User: The target is a BLUF domain-containing protein from an unclassified Sphingomonas: MIRSIFYVSVSTLVLPVEESRVHDIVDWSRRWNADVGVTGALMFTEKHFAQVIEGPLPAIAELMGKIRRDPRHTRIDVILDRSIRHRQFAGWTMAYSGPEDFIEAQLAPLAPDRPAADRAAAAHALIAVMQDLSGLGTV

The starting nanobody, numbered sequentially along its chain, is: DVQLQESGGGLVQAGGSLRLSCAASGSLSDFANMGWWRQAPGKEREFVARIFESGSTLLADSVKGRFTISIDSAENTLALQMNRLKPEDTAVYYCFARDWYDYWGQGTQVTVSS

A model of the two together, with the target as the first chain:
């Protein structure tokens, strides 16, 4: 009984001016998710966030409430929301902090003006990329 | 498909004021955030000001207390009020808007003479 949610959102942060606020997201998420049994991965650029979270339904529900209220992003769009048998991630981490162009290329198929089936397929593909890049993917 | 057009630039003496406006081809309420950036000759484009959907604002330290960003809903325009202008404020000023994509205006020249 593992709930898995994949969402994208539009960043409201101005980098590099607000770079410390990104560090705050990562630090808090690492601690809180470990405490409540949430695993997954986050990608971000100056423009967008993408995250997969997985864990117990009560923890995921509470975390999604916090995510929806967070002023550091807006236009939150849940692309996948499902129950899974086995975790896809061993912990929670920021999956990638490399070139922004590479990340944006991975996010392009998730744009809200794309067909829903294409966005869902792209979300599944991106989760696999996050597993590879984070080093936390489960076998 | 989205077009942004700046106006209100020009030549002004130090200590003077200018008001820049940015008109959009669509409703400003369609954007997650909007703002102003500037680029002086030989320098990188730098952040000036932004306004969030909530109405809250963020300004660069170099312009705090002198510049004010606002939205005129009736006119569907983004504005930048620039007071106590300095020669260092000389730049091309760009309107910026973001939904999933980023949009930039063509820019308007602001020149502050000493």
């Amino acid at each position: 009984m593992i709930r898995s949610i994949f969402y994208v959102s539009v960043s409201t942060l101005v980098l590099p001016v607000e770079e410390s606020r990104v560090h705050d997201i990562v630090d808090w998420s690492r601690r809180w998710n470990a405490d409540v049994g949430v695993t997954g991965a986050l990608m971000f650029t100056e423009k967008h966030f993408a995250q997969v979270i997985e864990g117990p339904l009560p923890a995921i529900a509470e975390l999604m409430g916090k995510i929806r209220r967070d002023p550091r992003h807006t236009r939150i769009d849940v692309i996948l929301d499902r129950s899974i048998r086995h975790r896809q991630f061993a912990g929670w981490t920021m999956a990638y902090s490399g070139p922004e162009d590479f990340i944006e290329a991975q996010l392009a198929p998730l744009a809200p003006d794309r067909p829903a089936a294409d966005r869902a397929a792209a979300a599944h593909a991106l989760i696999a990329v996050m597993q590879d890049l984070s080093g936390l993917g489960t076998v | 498909d989205v077009q942004l057009q700046e106006s209100g630039g020009g030549l002004v003496q130090a200590g003077g004021s200018l008001r820049l406006s940015c008109a959009a081809s669509g409703s400003l309420s369609d954007f997650a955030n909007m703002g102003w950036w500037r680029q002086a000759p030989g320098k990188e484009r730098e952040f000036v000001a932004r306004i969030f959907e909530s109405g809250s604002t963020l300004l660069a330290d170099s312009v705090k207390g002198r510049f004010t960003i606002s939205i005129d809903s009736a006119e569907n325009t983004l504005a930048l009020q620039m007071n106590r202008l300095k020669p260092e404020d000389t730049a091309v000023y760009y309107c910026f808007a973001r939904d999933w994509y980023d949009y930039w205006g063509q820019g308007t020249q602001v020149t502050v003479s000493s």

Reply: All structures and binding outcomes here are computational estimates, and none has been measured.

User: How does E53Y, in the binder's CDR2, affect binding?

Reply: Predicted binding improves greatly, and this mutant becomes the current lead. Glu53 hydrogen-bonds to the target's Thr74 and forms a salt bridge with its Arg75, whereas Tyr53 finds no stable partner. Elsewhere, the binder's Ala32 gains contact with target Val10, and its Arg50 loses a hydrogen bond to the target's Leu13 backbone. These contacts do not readily explain the gain.

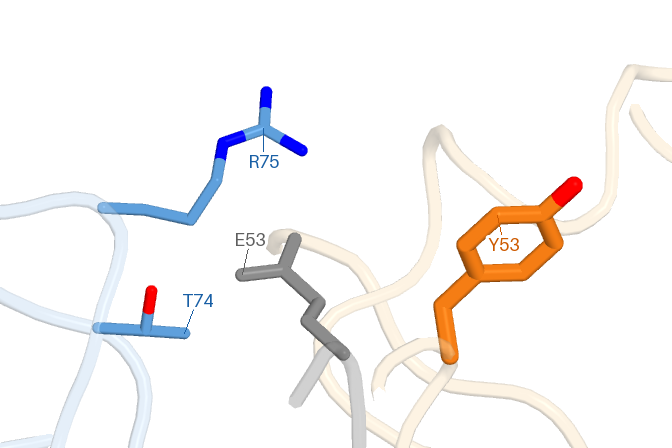
E53Y near target Thr74 and Arg75, with the old side chain gray, the new one orange and target residues blue. Dashes in these pictures mark polar contacts in a single prediction; only those that persist from model to model count as bonds in the text.

User: Is R50Y, also in CDR2, expected to increase affinity?

Reply: No, a large decrease is expected. In the current lead, Arg50 hydrogen-bonds to the target's Thr12 backbone, lies against Val14 and forms a salt bridge with Glu18. With tyrosine, no reliable binding pose emerges. A rigid, neutral ring probably cannot replace a flexible, charged chain serving three partners.

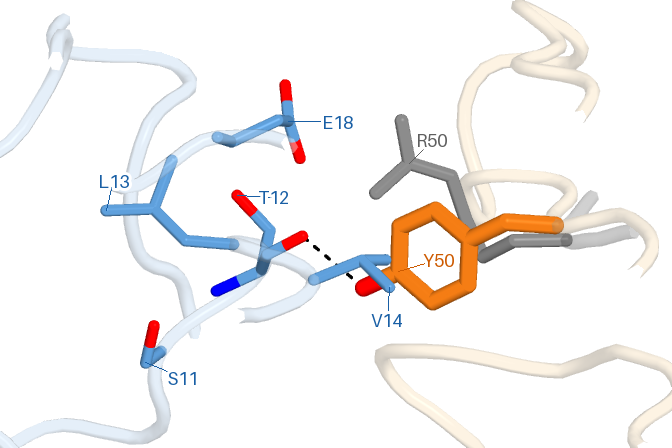
R50Y beside target Ser11, Thr12, Leu13, Val14 and Glu18.

User: Would A32L in CDR1 be a gain or a loss?

Reply: A predicted loss, so Ala32 stays. Its methyl group rests on the target's Val10, while leucine meets Thr12 and Thr74 instead. The larger side chain may be unable to fit as closely against Val10.

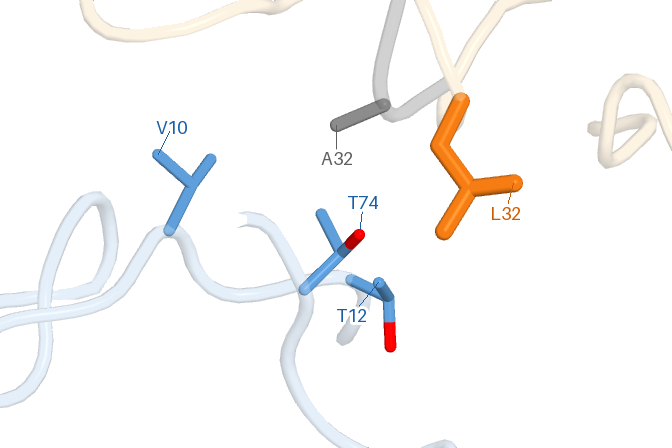
A32L with target Val10, Thr12 and Thr74.

User: Do L58A in CDR2 and D102E in CDR3 together improve affinity?

Reply: No, predicted affinity drops sharply. Leu58 covers the target's Val14 and Glu18, but alanine makes no lasting contact. Glu102 meets target Lys47 much as Asp102 does. The binder's Arg98 trades its contacts with the target's Glu46 backbone and Lys47 for a hydrogen bond to the Ser11 backbone, and its Arg50 comes near the like-charged target Arg21. Lost hydrophobic cover is a plausible cause, though either substitution could contribute.

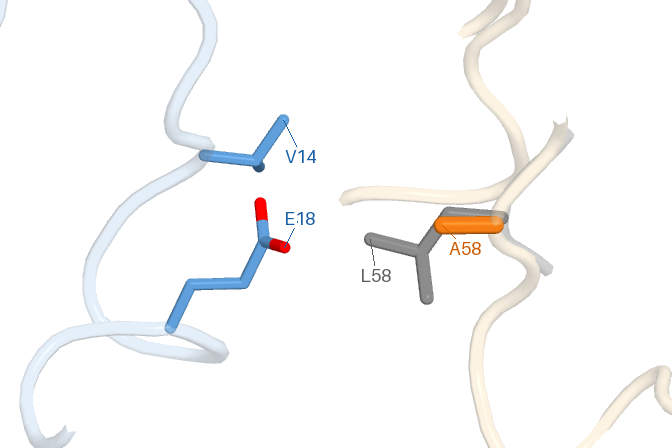
L58A opposite target Val14 and Glu18.

User: Characterise the effect of R50F.

Reply: Predicted binding suffers badly. Phenylalanine keeps the contact with the target's Val14 but can form neither the Thr12 hydrogen bond nor the Glu18 salt bridge. The binder's Phe47, Phe52 and Tyr53 gain contacts with target Val17, Val14 and Thr12, respectively, yet this packing apparently cannot make up for the polar links.

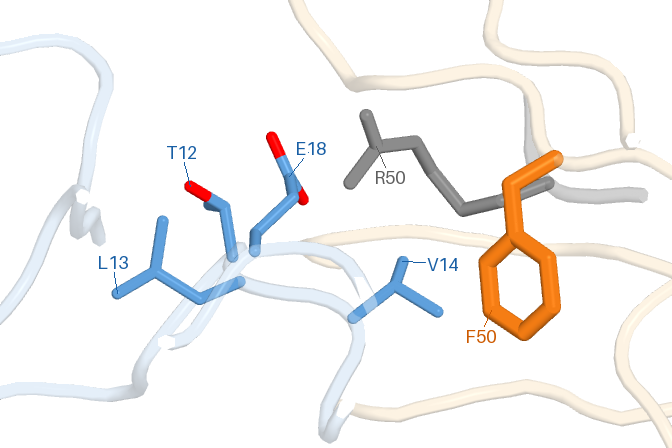
R50F with target Thr12, Leu13, Val14 and Glu18.

User: Should we expect higher affinity from R50I?

Reply: No, a steep decrease is expected. Isoleucine also keeps only the contact with target Val14. Since an aliphatic chain fares poorly too, the trouble seems to go beyond ring bulk to the missing charge and hydrogen bond.

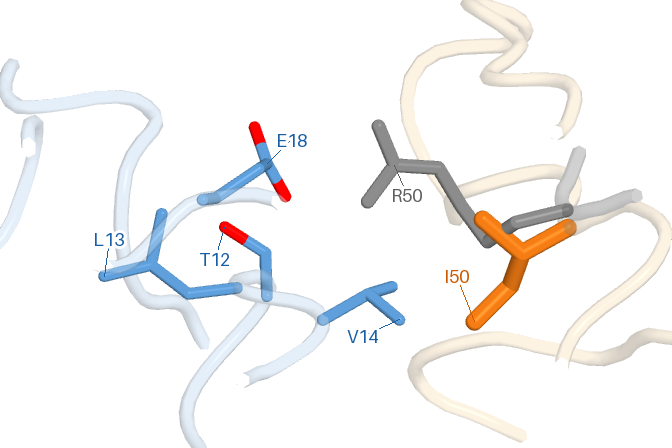
R50I alongside target Thr12, Leu13, Val14 and Glu18.

User: Is N33S in CDR1, with D99L in CDR3, a gain or a loss?

Reply: A large predicted loss. Asn33 grazes the target's Ser11 and Thr12, and the shorter serine holds no steady contact. Asp99 only brushes target Val10 and Arg75, while Leu99 leans on Arg75. Meanwhile, the binder's Arg50 loses its salt bridge to target Glu18, and its Leu58 leaves Val14 and Glu18. The pair may shift the binder away from that patch, but their effects cannot be separated.

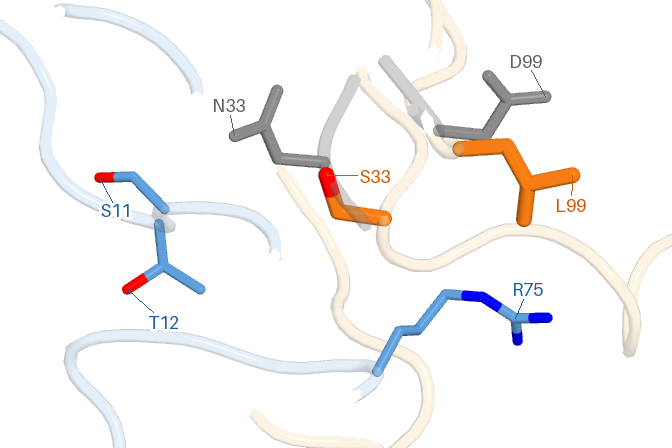
D99L and N33S near target Ser11, Thr12 and Arg75.

User: Does affinity improve with W100L and D102Q, both in CDR3?

Reply: No, computed affinity falls heavily, and the mutant has no dependable pose. Trp100 nestles among the target's Val8, His48, Leu107, Leu110, Ala111 and Pro112, with its backbone hydrogen-bonded to His48. Leucine probably cannot fill that largely hydrophobic pocket. However, Gln102 also removes a negative charge beside target Lys47, so the tryptophan's share is uncertain.

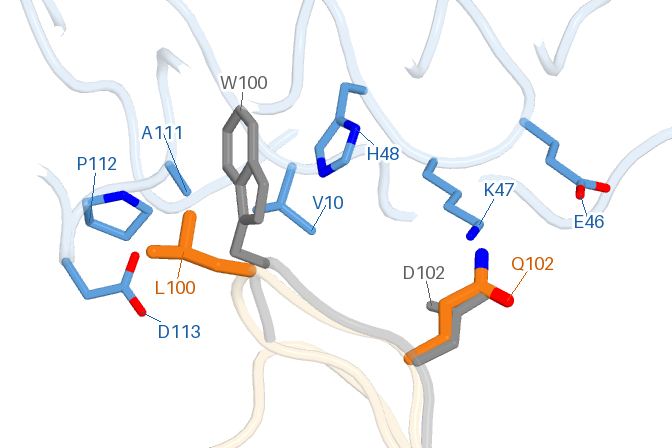
W100L and D102Q, laid onto the earlier design's pose, with target Val10, Glu46, Lys47, His48, Ala111, Pro112 and Asp113.

User: What does D102T alone do to binding?

Reply: Predicted binding suffers. Asp102 sits against the target's Lys47, which threonine hardly reaches. The binder's Arg98 again exchanges target Glu46 and Lys47 for the Ser11 backbone, and its Ala32 loses target Val10. Aspartate may help hold Arg98 in place. Charge alone may not suffice, since the same exchange appears in the double mutant carrying glutamate.

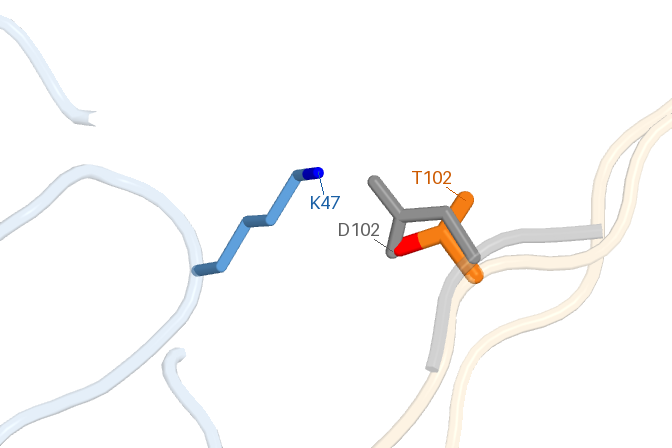
D102T beside target Lys47.

User: Is R50K expected to raise affinity?

Reply: No, a decrease is expected, though a smaller one than with the uncharged replacements. Lysine preserves the links to the target's Thr12, Val14 and Glu18. The binder's Arg98 gains a hydrogen bond to the target's Ser11 backbone, but its Leu58 loses target Val14 and its Tyr101 loses a hydrogen bond to target Asp113. Positive charge seems important, and arginine's broad, flat tip may support the surrounding fit better.

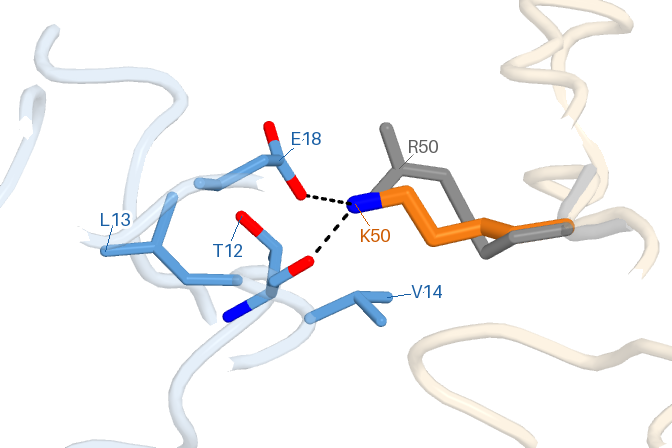
R50K with target Thr12, Leu13, Val14 and Glu18.

User: Would L58I be a gain or a loss?

Reply: A large loss, by prediction. Leucine lies snugly against the target's Val14 and Glu18, whereas isoleucine only skims these and Thr12. The two are equal in size and similarly hydrophobic, so shape probably matters: isoleucine branches closer to the backbone.

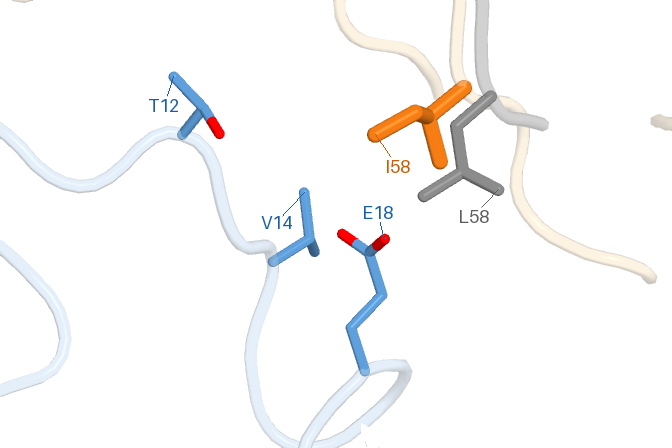
L58I facing target Thr12, Val14 and Glu18.

User: Does L58Y, together with Y101R in CDR3, improve affinity?

Reply: No, predicted affinity drops steeply, and no convincing complex forms. The lead's Leu58 contacts with target Val14 and Glu18 are replaced by nothing reliable, as is its Tyr101 hydrogen bond to target Asp113. Arginine could in principle pair with that aspartate, and tyrosine may be too bulky at 58, but neither substitution is tested alone.

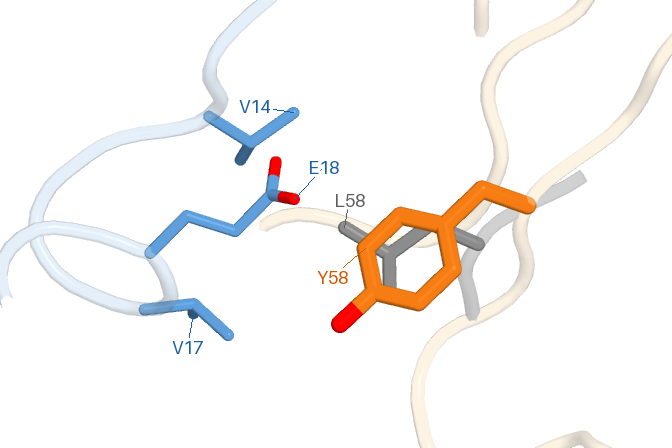
L58Y near target Val14, Val17 and Glu18.

User: Characterise the effect of N33Q with D99A.

Reply: Predicted binding improves, and this mutant, which retains Tyr53, becomes the current lead. Where Asn33 only grazes the target's Ser11 and Thr12, the longer glutamine hydrogen-bonds to the Leu13 backbone. Ala99 still brushes target Val10 but no longer Arg75, and the binder's Tyr101 loses its hydrogen bond to target Asp113. Glutamine's reach may help, as may removing a little-used charge at 99; the credit belongs to the pair.

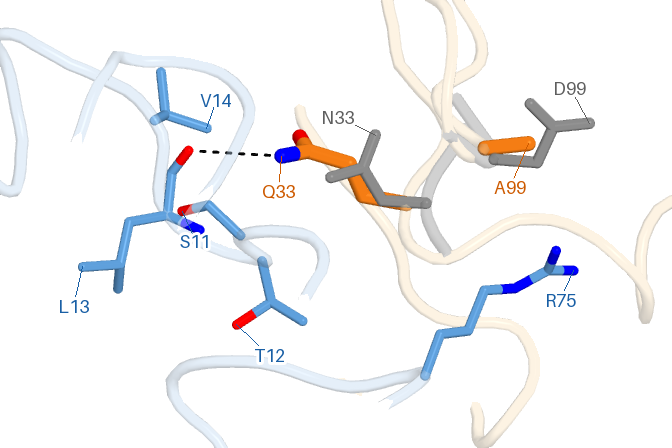
N33Q and D99A with target Ser11, Thr12, Leu13, Val14 and Arg75.

User: Is F52D in CDR2 expected to increase affinity?

Reply: Yes, an increase is expected, and the current lead now carries it as well. Aspartate keeps phenylalanine's contact with the target's Thr12, and the binder's neighbouring Tyr53 now settles against target Thr12 and Thr74. Removing the ring may give that tyrosine room. The gain comes despite the binder's Arg50 approaching the target's positively charged Arg21.

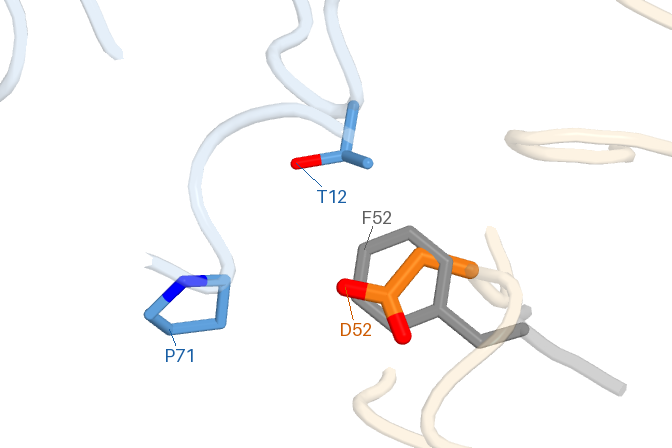
F52D beside target Thr12 and Pro71.

User: Would Y53H with Y101F be a gain or a loss?

Reply: Neither, as predicted binding is about the same, so the current lead stands. His53 keeps tyrosine's contact with target Thr74 but not with Thr12. Tyr101 by now only brushes target Ala111 and Asp113, and phenylalanine has no consistent partner. Both positions seem to tolerate another ring, although opposing effects could cancel.

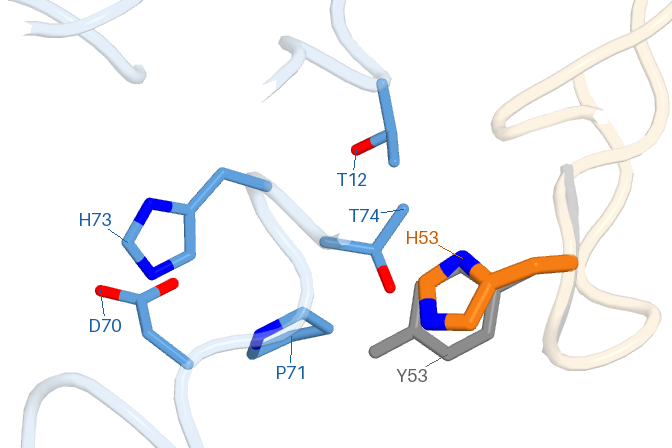
Y53H with target Thr12, Asp70, Pro71, His73 and Thr74.

User: Does R98K in CDR3 improve affinity?

Reply: No, predicted affinity drops. Lysine keeps arginine's contact with the target's Val10 and its hydrogen bond to the Glu46 backbone, but loses the contact with Lys47. The binder's Asp102 gains a salt bridge to that target lysine, apparently too little to replace the packing offered by arginine's larger, flat end.

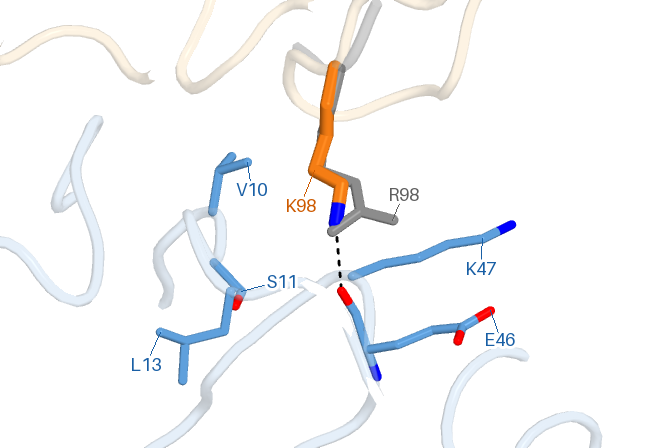
R98K among target Val10, Ser11, Leu13, Glu46 and Lys47.

User: Which design is best overall?

Reply: The one combining N33Q, F52D, E53Y and D99A. It has a confidently modelled interface and is predicted to bind far better than the start.

Its sequence is: DVQLQESGGGLVQAGGSLRLSCAASGSLSDFAQMGWWRQAPGKEREFVARIDYSGSTLLADSVKGRFTISIDSAENTLALQMNRLKPEDTAVYYCFARAWYDYWGQGTQVTVSS

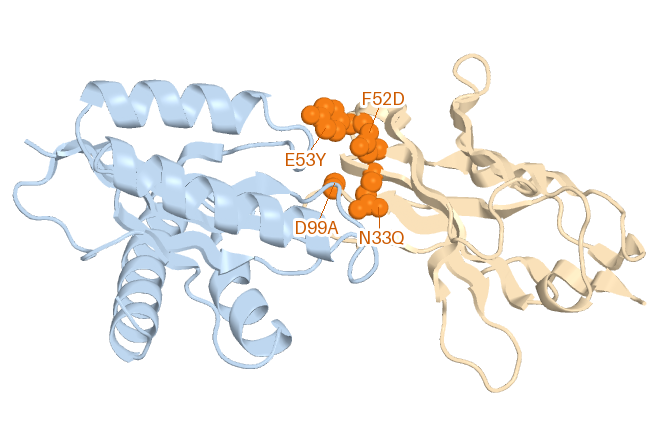
The final complex, with the target pale blue, the binder pale orange and side chains that differ from the start as orange spheres.

User: What does this target want from a binder?

Reply: The predictions favor a close fit around the target's loop from Ser11 to Glu18. Binder position 50 prefers arginine, which links the Thr12 backbone, Val14 and Glu18. Position 58 prefers leucine's shape, covering Val14 alongside the framework's Trp37 and Phe47, whose roles are untested. A small residue suits position 32, against target Val10. Aspartate at 52 and tyrosine at 53 suit the surface around target Thr12 and Thr74, while Gln33, reaching the target's Leu13 backbone, is favored together with Ala99.

In CDR3, the predictions favor Arg98 and Asp102 beside the target's Glu46 and Lys47. Trp100 fills the pocket around target His48 and looks worth keeping, though it is only replaced in a double mutant.

They argue against uncharged residues at 50, leucine's bulk at 32, threonine at 102, and even conservative swaps at 50, 58 and 98. The room for improvement appears to lie around those anchors, where even an existing salt bridge, such as that of the binder's Glu53, can be dispensable.